Target, a CENP-V/GFA domain-containing protein from Mesorhizobium: MTVHSGGCHCGNIRLSFSTALDPAALEIRACQCSFCIRHGSRAAADPNGRLVVSVADRERLQVYRFGLRTADYLVCRDCGVYVAAIAGEGSDATAVVIVNALDDRERFSREPIAVRFDAETREQRLARRRRNWMPVEIQGI

Starting design, an 87-residue minibinder: NKYEKFLEEAEEKAEEVREEAGGSEDALRRYLSRQKNRDELGDAFIEIMEKYGVDAADLSKVIEIAKEKGMSEVFLDLLKYLRDDEQ

Predicted structure:
Amino acid sequence: MTVHSGGCHCGNIRLSFSTALDPAALEIRACQCSFCIRHGSRAAADPNGRLVVSVADRERLQVYRFGLRTADYLVCRDCGVYVAAIAGEGSDATAVVIVNALDDRERFSREPIAVRFDAETREQRLARRRRNWMPVEIQGI
Amino acid sequence: NKYEKFLEEAEEKAEEVREEAGGSEDALRRYLSRQKNRDELGDAFIEIMEKYGVDAADLSKVIEIAKEKGMSEVFLDLLKYLRDDEQ
């Protein structure tokens, strides 16, 4: 297990991504919806890994929800950096990390796969996230 | 068909919200910039989707039909916003 640290630009939101996978081998997805394109975001997860999201000041965390509101998009309210998306509740919550926000982002060197998920039903989307996303813990909220 | 029924009722709801917000596109955009207001409209659209059996997978087709019918750009933008929760 290697721990990859990161966070938003101002430091309010910190990330700890734990994985046994080589960063150079980890699949990276660039979701093509209009929110993700605006960020130029690259998402990754290891279903056998773990993400910890630590928030210093919860008033400066934006939990952004849009569309069918099937996921929470974590954005720093001060510096505007999008760091993670989270689906589900409590101990069943899963997440992707936004590789752009990791300190060693250059080690995650696979060519991002451009993806659209607009052909999924809501249940197919939730099932994909339960299968492919990773366990997540949020601290400081 | 179910897509046309969805579009008729969803457009009626969007128009009610626009009038409540002040009648202009700018007023609607400012109104929907608040998450509470987006959540309320989103809940209404989801209820209409459920009523007519329209799922997330159908939204690209629904948008295409709305374009063919010449529905307003504001309403088309709301449908696209609804579709965008793909990650």

The site includes a target loop running through Phe66, Gly67, Leu68 and Arg69, a patch at Cys33 and Ser34, and an arginine-rich stretch from Arg116 to Arg129. The binder meets it with helices 3 to 5, the loop before helix 4, and its C-terminal tail. All structures and outcomes here are computed predictions, with no experimental measurement behind them. Each variant is made from, and compared with, the best design so far, called the parent sequence.

## Variant 1: I46K

I46K is predicted to impair binding. In helix 3, Ile46 rests against target Leu68. Lysine keeps that contact but brings a positive charge near target Arg69, so repulsion is the likely cost.

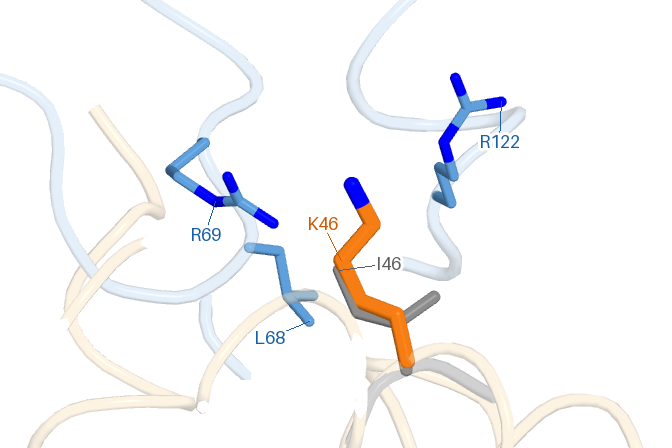
I46K beside target Leu68, Arg69 and Arg122, with the old side chain gray, the new one orange and target residues blue. Dashes in these pictures mark polar contacts in a single prediction; only those that persist from model to model count as bonds in the text.

## Variant 2: I46L and D84E

Together, I46L and D84E are inferior by the score. Leu46 only grazes target Leu68. In the tail, Glu84 keeps the hydrogen bonds to target Ser34 but loses contact with Cys33. Either change of shape could be responsible.

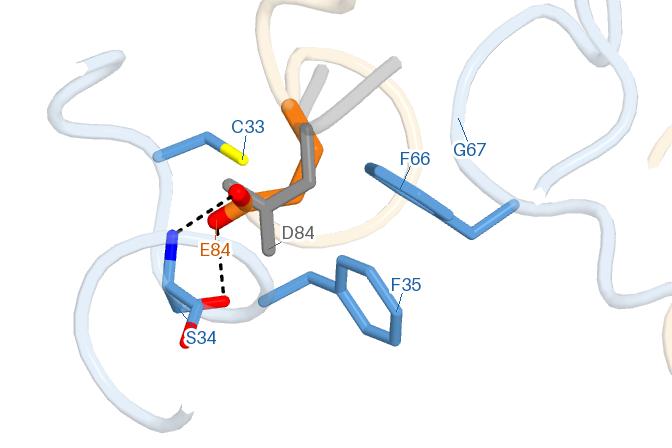
D84E with target Cys33, Ser34 and Phe66.

## Variant 3: K36E and G42V

With K36E and G42V, both in helix 3, predicted binding is stronger. Val42 lies against target Arg69, which glycine hardly reaches, while position 36 has no lasting target contact either way. Added packing may help, as may a more negative charge facing a basic site, but the effects are not separated. Both replacements enter the parent sequence.

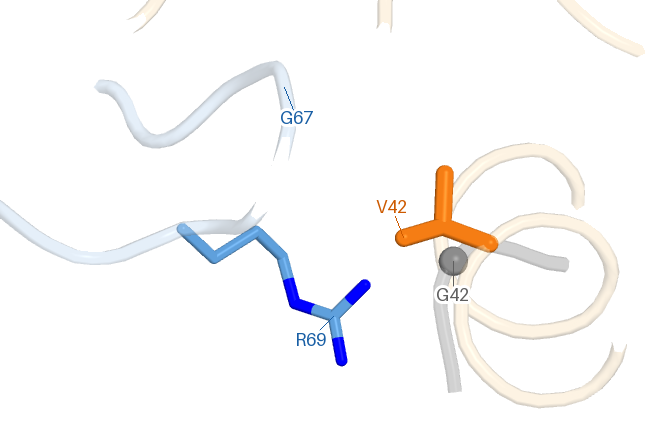
G42V with target Gly67 and Arg69.

## Variant 4: Y81I

Y81I is predicted to diminish binding. Tyr81, in helix 5, covers target Phe66 and Gly67, whereas isoleucine only brushes Gly67. Binder Asp85 also loses its packing there, suggesting that the ring helps seat the tail.

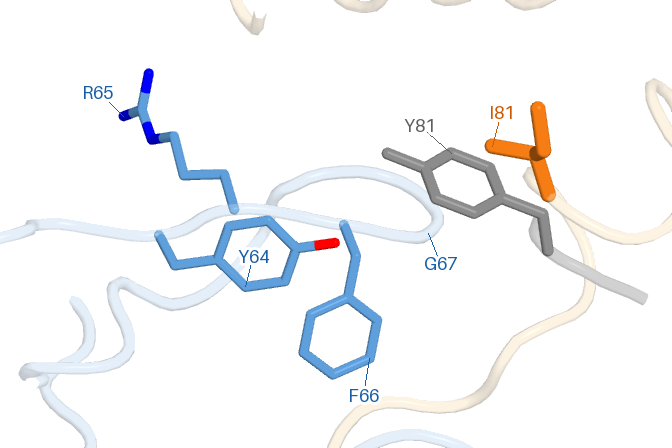
Y81I with target Phe66 and Gly67.

## Variant 5: Q35N and A56N

The variant carrying Q35N and A56N is less likely to bind, by the model. Position 35 stays peripheral. Asn56, in helix 4, gains contact with target Leu68 and Arg122, but binder Val42 and Ala57 lose their packing against target Arg69 and Glu120, respectively. The larger residue may displace the binder slightly.

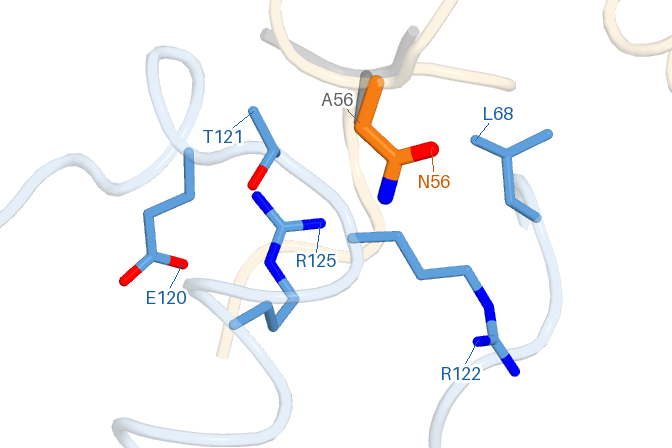
A56N with target Leu68 and Arg122.

## Variant 6: E86D

E86D is predicted to boost binding. The shorter tail residue keeps the salt bridge to target Arg116, gives up contact with Cys33, and hydrogen-bonds to the backbone of Asp118 as well as Phe117. Aspartate seems to fit this stretch of backbone better, and it is carried forward.

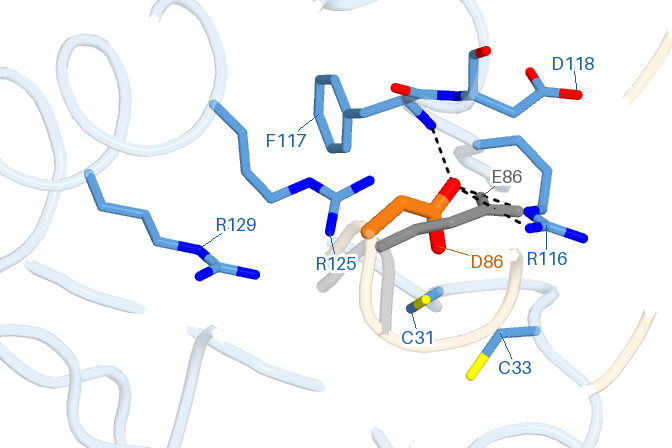
E86D with target Cys33, Arg116, Phe117 and Asp118.

## Variant 7: D84N

Predicted binding is much weaker with D84N. Asp84 hydrogen-bonds to target Ser34 and sits against Cys33 and Phe66, while asparagine merely rests on Ser34. The two are similar in size, which points to a need for the carboxylate.

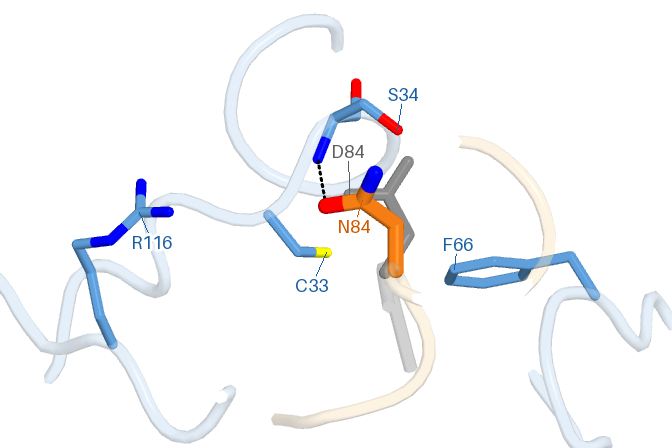
D84N with target Cys33, Ser34 and Phe66.

## Variant 8: Q35K

Q35K leaves predicted binding essentially unchanged. Both side chains only skim target Arg65 from helix 3, so this position appears to contribute little. The parent sequence keeps Gln35.

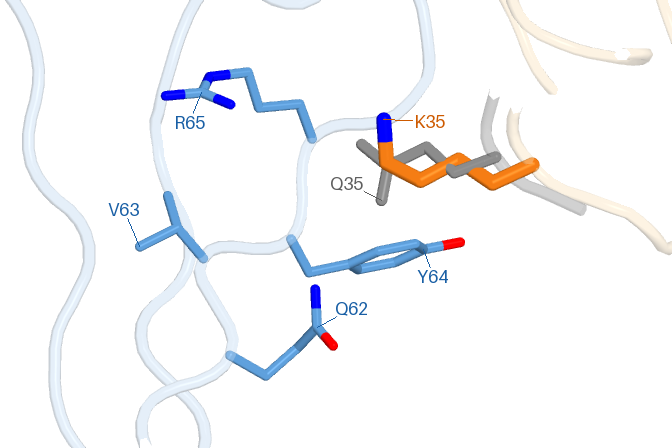
Q35K with target Gln62 and Arg65.

## Variant 9: L59M and L82F

The pairing of L59M and L82F is far inferior by the score. In helix 4, position 59 loses its faint contact with target Leu68, while position 82 in helix 5 still meets that residue. Binder Ser60 loses its hydrogen bond to target Asp118, and Ala57 its packing against target Glu120. Either replacement might shift helix 4.

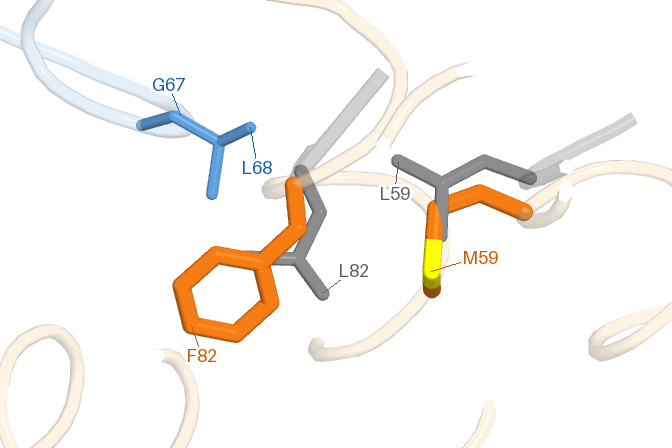
L82F and L59M with target Gly67 and Leu68.

## Variant 10: L82M

L82M makes the design less likely to bind, by the model. Methionine still contacts target Leu68, though binder Val42 parts from target Arg69. Leucine's branched shape may fit better, but the contacts give no clear explanation.

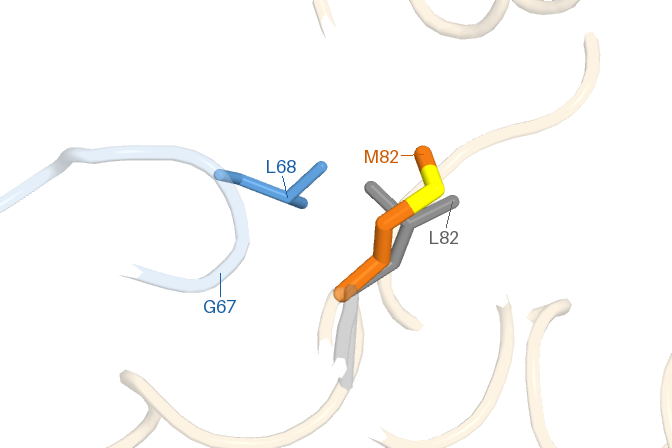
L82M with target Gly67 and Leu68.

## Variant 11: Q35F and D55E

Q35F with D55E is predicted to impair binding severely. Phe35 finds no stable contact. In the loop before helix 4, Asp55 touches target Thr121 and hydrogen-bonds to the Arg122 backbone, whereas glutamate scarcely engages either. Its extra length is a plausible cause, though Q35F may contribute.

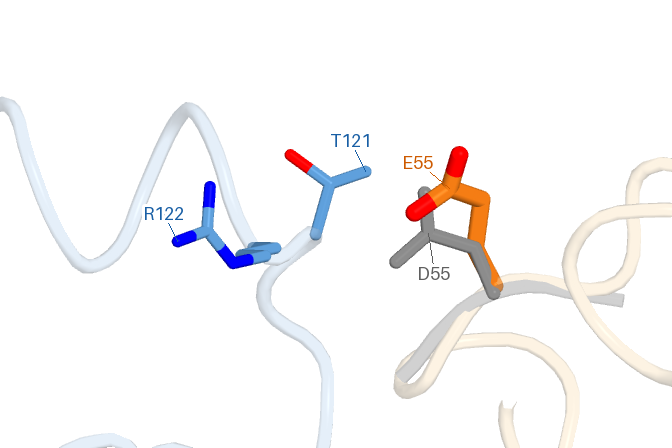
D55E with target Thr121 and Arg122.

## Variant 12: R83K

With R83K, predicted binding is far weaker. At the end of helix 5, Arg83 lies against target Asp118, and its backbone hydrogen-bonds to target Arg116 despite their like charges. Lysine trades these contacts for a salt bridge to Asp118, and binder Ser60 loses its bond to that residue. Arginine's wider network apparently outweighs the new charge pair.

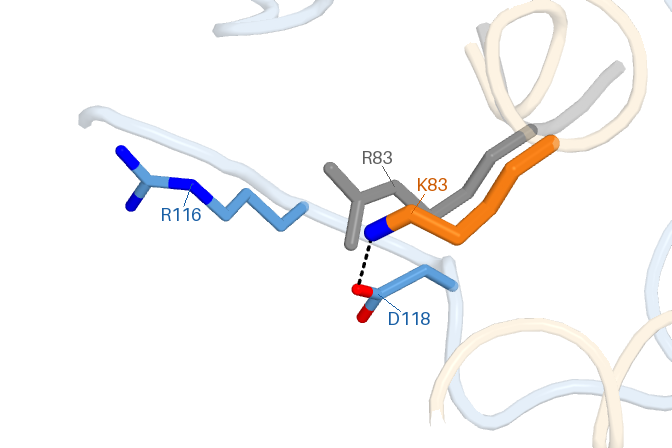
R83K with target Arg116 and Asp118.

## Variant 13: A57K and D84N

Combining A57K and D84N is predicted to diminish binding sharply. Lys57 preserves the main-chain hydrogen bond to target Glu120. Asn84 keeps its bonds to target Ser34 this time, but binder Asp85 loses its salt bridge to target Arg125 and backbone bonds to Thr70 and Arg129. Since D84N alone is very costly, the missing charge may be explanation enough.

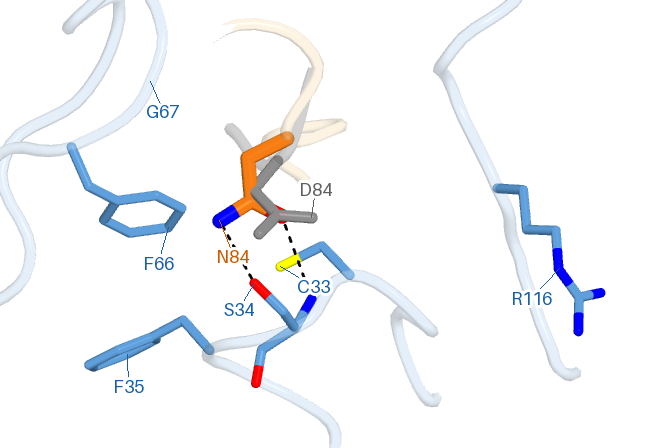
D84N with target Cys33, Ser34, Phe66 and Arg116.

## Variant 14: D39T and I46M

By the score, D39T with I46M is about level with the parent sequence. Thr39 gives up the salt bridge to target Arg69, while Met46 maintains contact with target Leu68. That bridge may be dispensable, unless methionine compensates. Neither replacement is kept.

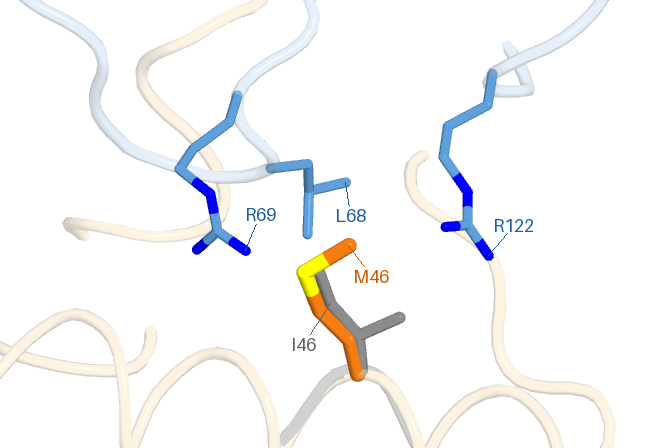
I46M with target Leu68 and Arg69.

## Variant 15: E50D

E50D is predicted to improve binding. Glu50, in helix 3, has no persistent partner on the target, but aspartate forms a salt bridge with target Arg122, as binder Asp55 now does too. The acids probably hold this arginine between them. E50D joins the parent sequence.

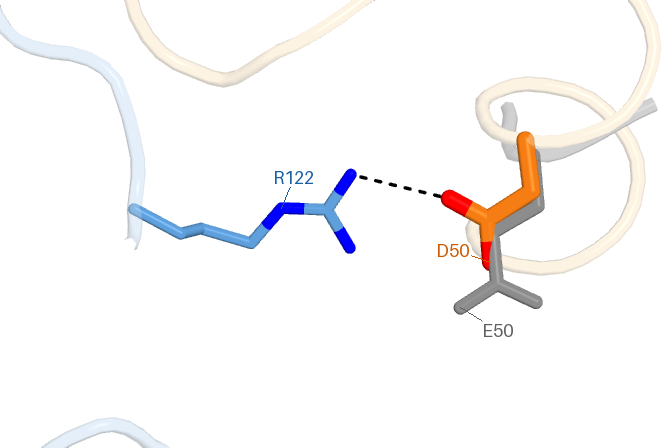
E50D with target Arg122.

## Variant 16: D85E

D85E is much less likely to bind, by the model. Asp85 ties the tail to the target's Phe66 to Thr70 loop and forms a salt bridge with Arg125. Glutamate moves to target Phe117 and the like-charged Asp118, and binder Asp86 loses its bridge to target Arg116. The longer side chain seems not to fit the original niche.

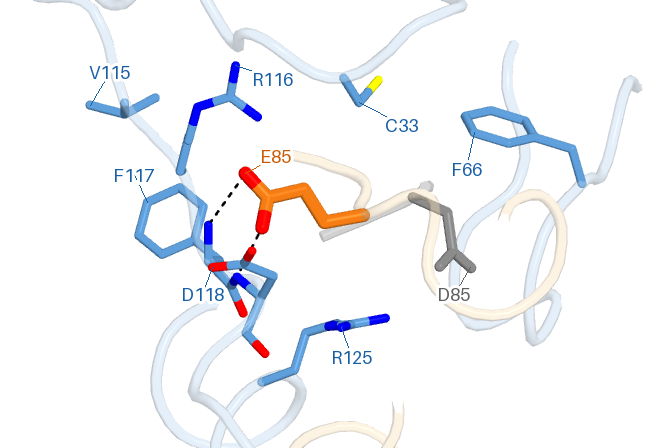
D85E with target Phe66, Phe117, Asp118 and Arg125.

## Variant 17: D55L

D55L is greatly inferior by the score. Leucine cannot reproduce aspartate's salt bridge or side-chain hydrogen bond to target Arg122. That is a plausible cause, but the variant cannot be placed reliably, so its contacts are unknown.

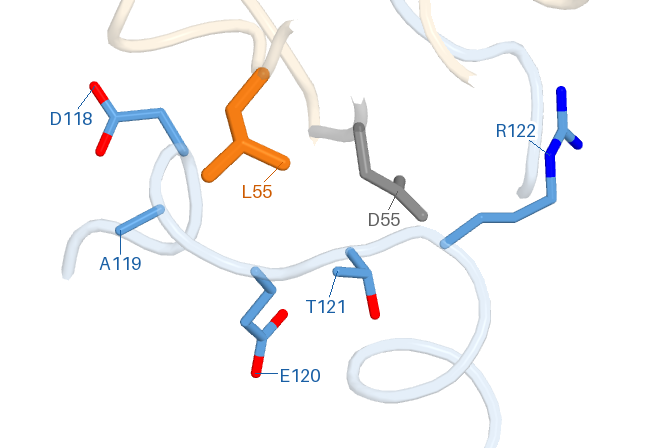
D55L with target Thr121 and Arg122.

## The resulting design

The best design carries K36E, G42V, E50D and E86D, and its predicted binding is far stronger than the starting design's, with a confidently modelled interface.

Final sequence: NKYEKFLEEAEEKAEEVREEAGGSEDALRRYLSRQENRDELVDAFIEIMDKYGVDAADLSKVIEIAKEKGMSEVFLDLLKYLRDDDQ

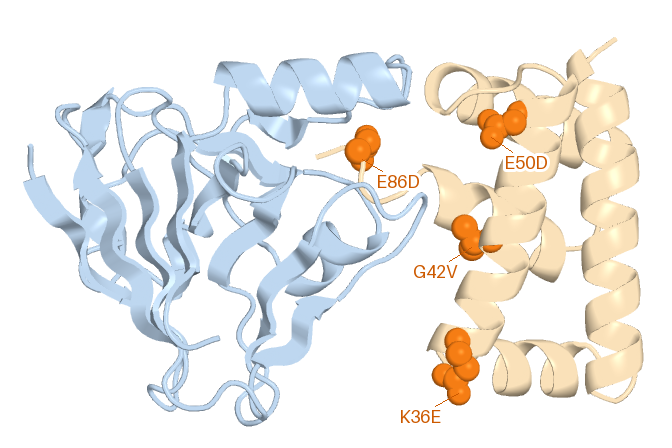
The final complex, with the target pale blue, the binder pale orange and the side chains that differ from the start as orange spheres.

## What this target wants

The predictions favor short acidic side chains facing the target's arginines and exposed backbone. In the binder's tail, Asp84 engages target Ser34, Asp85 reaches Thr70 and Arg125, and Asp86 meets Arg116 to Asp118. Binder Asp50 and Asp55 share target Arg122. Length matters along with charge: aspartate outranks glutamate at 50, 85 and 86, and paired replacements suggest the same at 55 and 84.

Around target Phe66 to Leu68, the model favors an aromatic ring at binder position 81, leucine at 82 and a hydrophobic residue such as isoleucine at 46. Binder Val42 and Asp43 meet target Arg69, while binder Ala57, Ser60 and Arg83 hold the target's Asp118 to Thr121 segment.

The predictions argue against a positive charge at binder position 46, removing the charge at 55 or 84, lengthening the aspartates at 50, 55 and 84 to 86, and treating lysine as a stand-in for Arg83.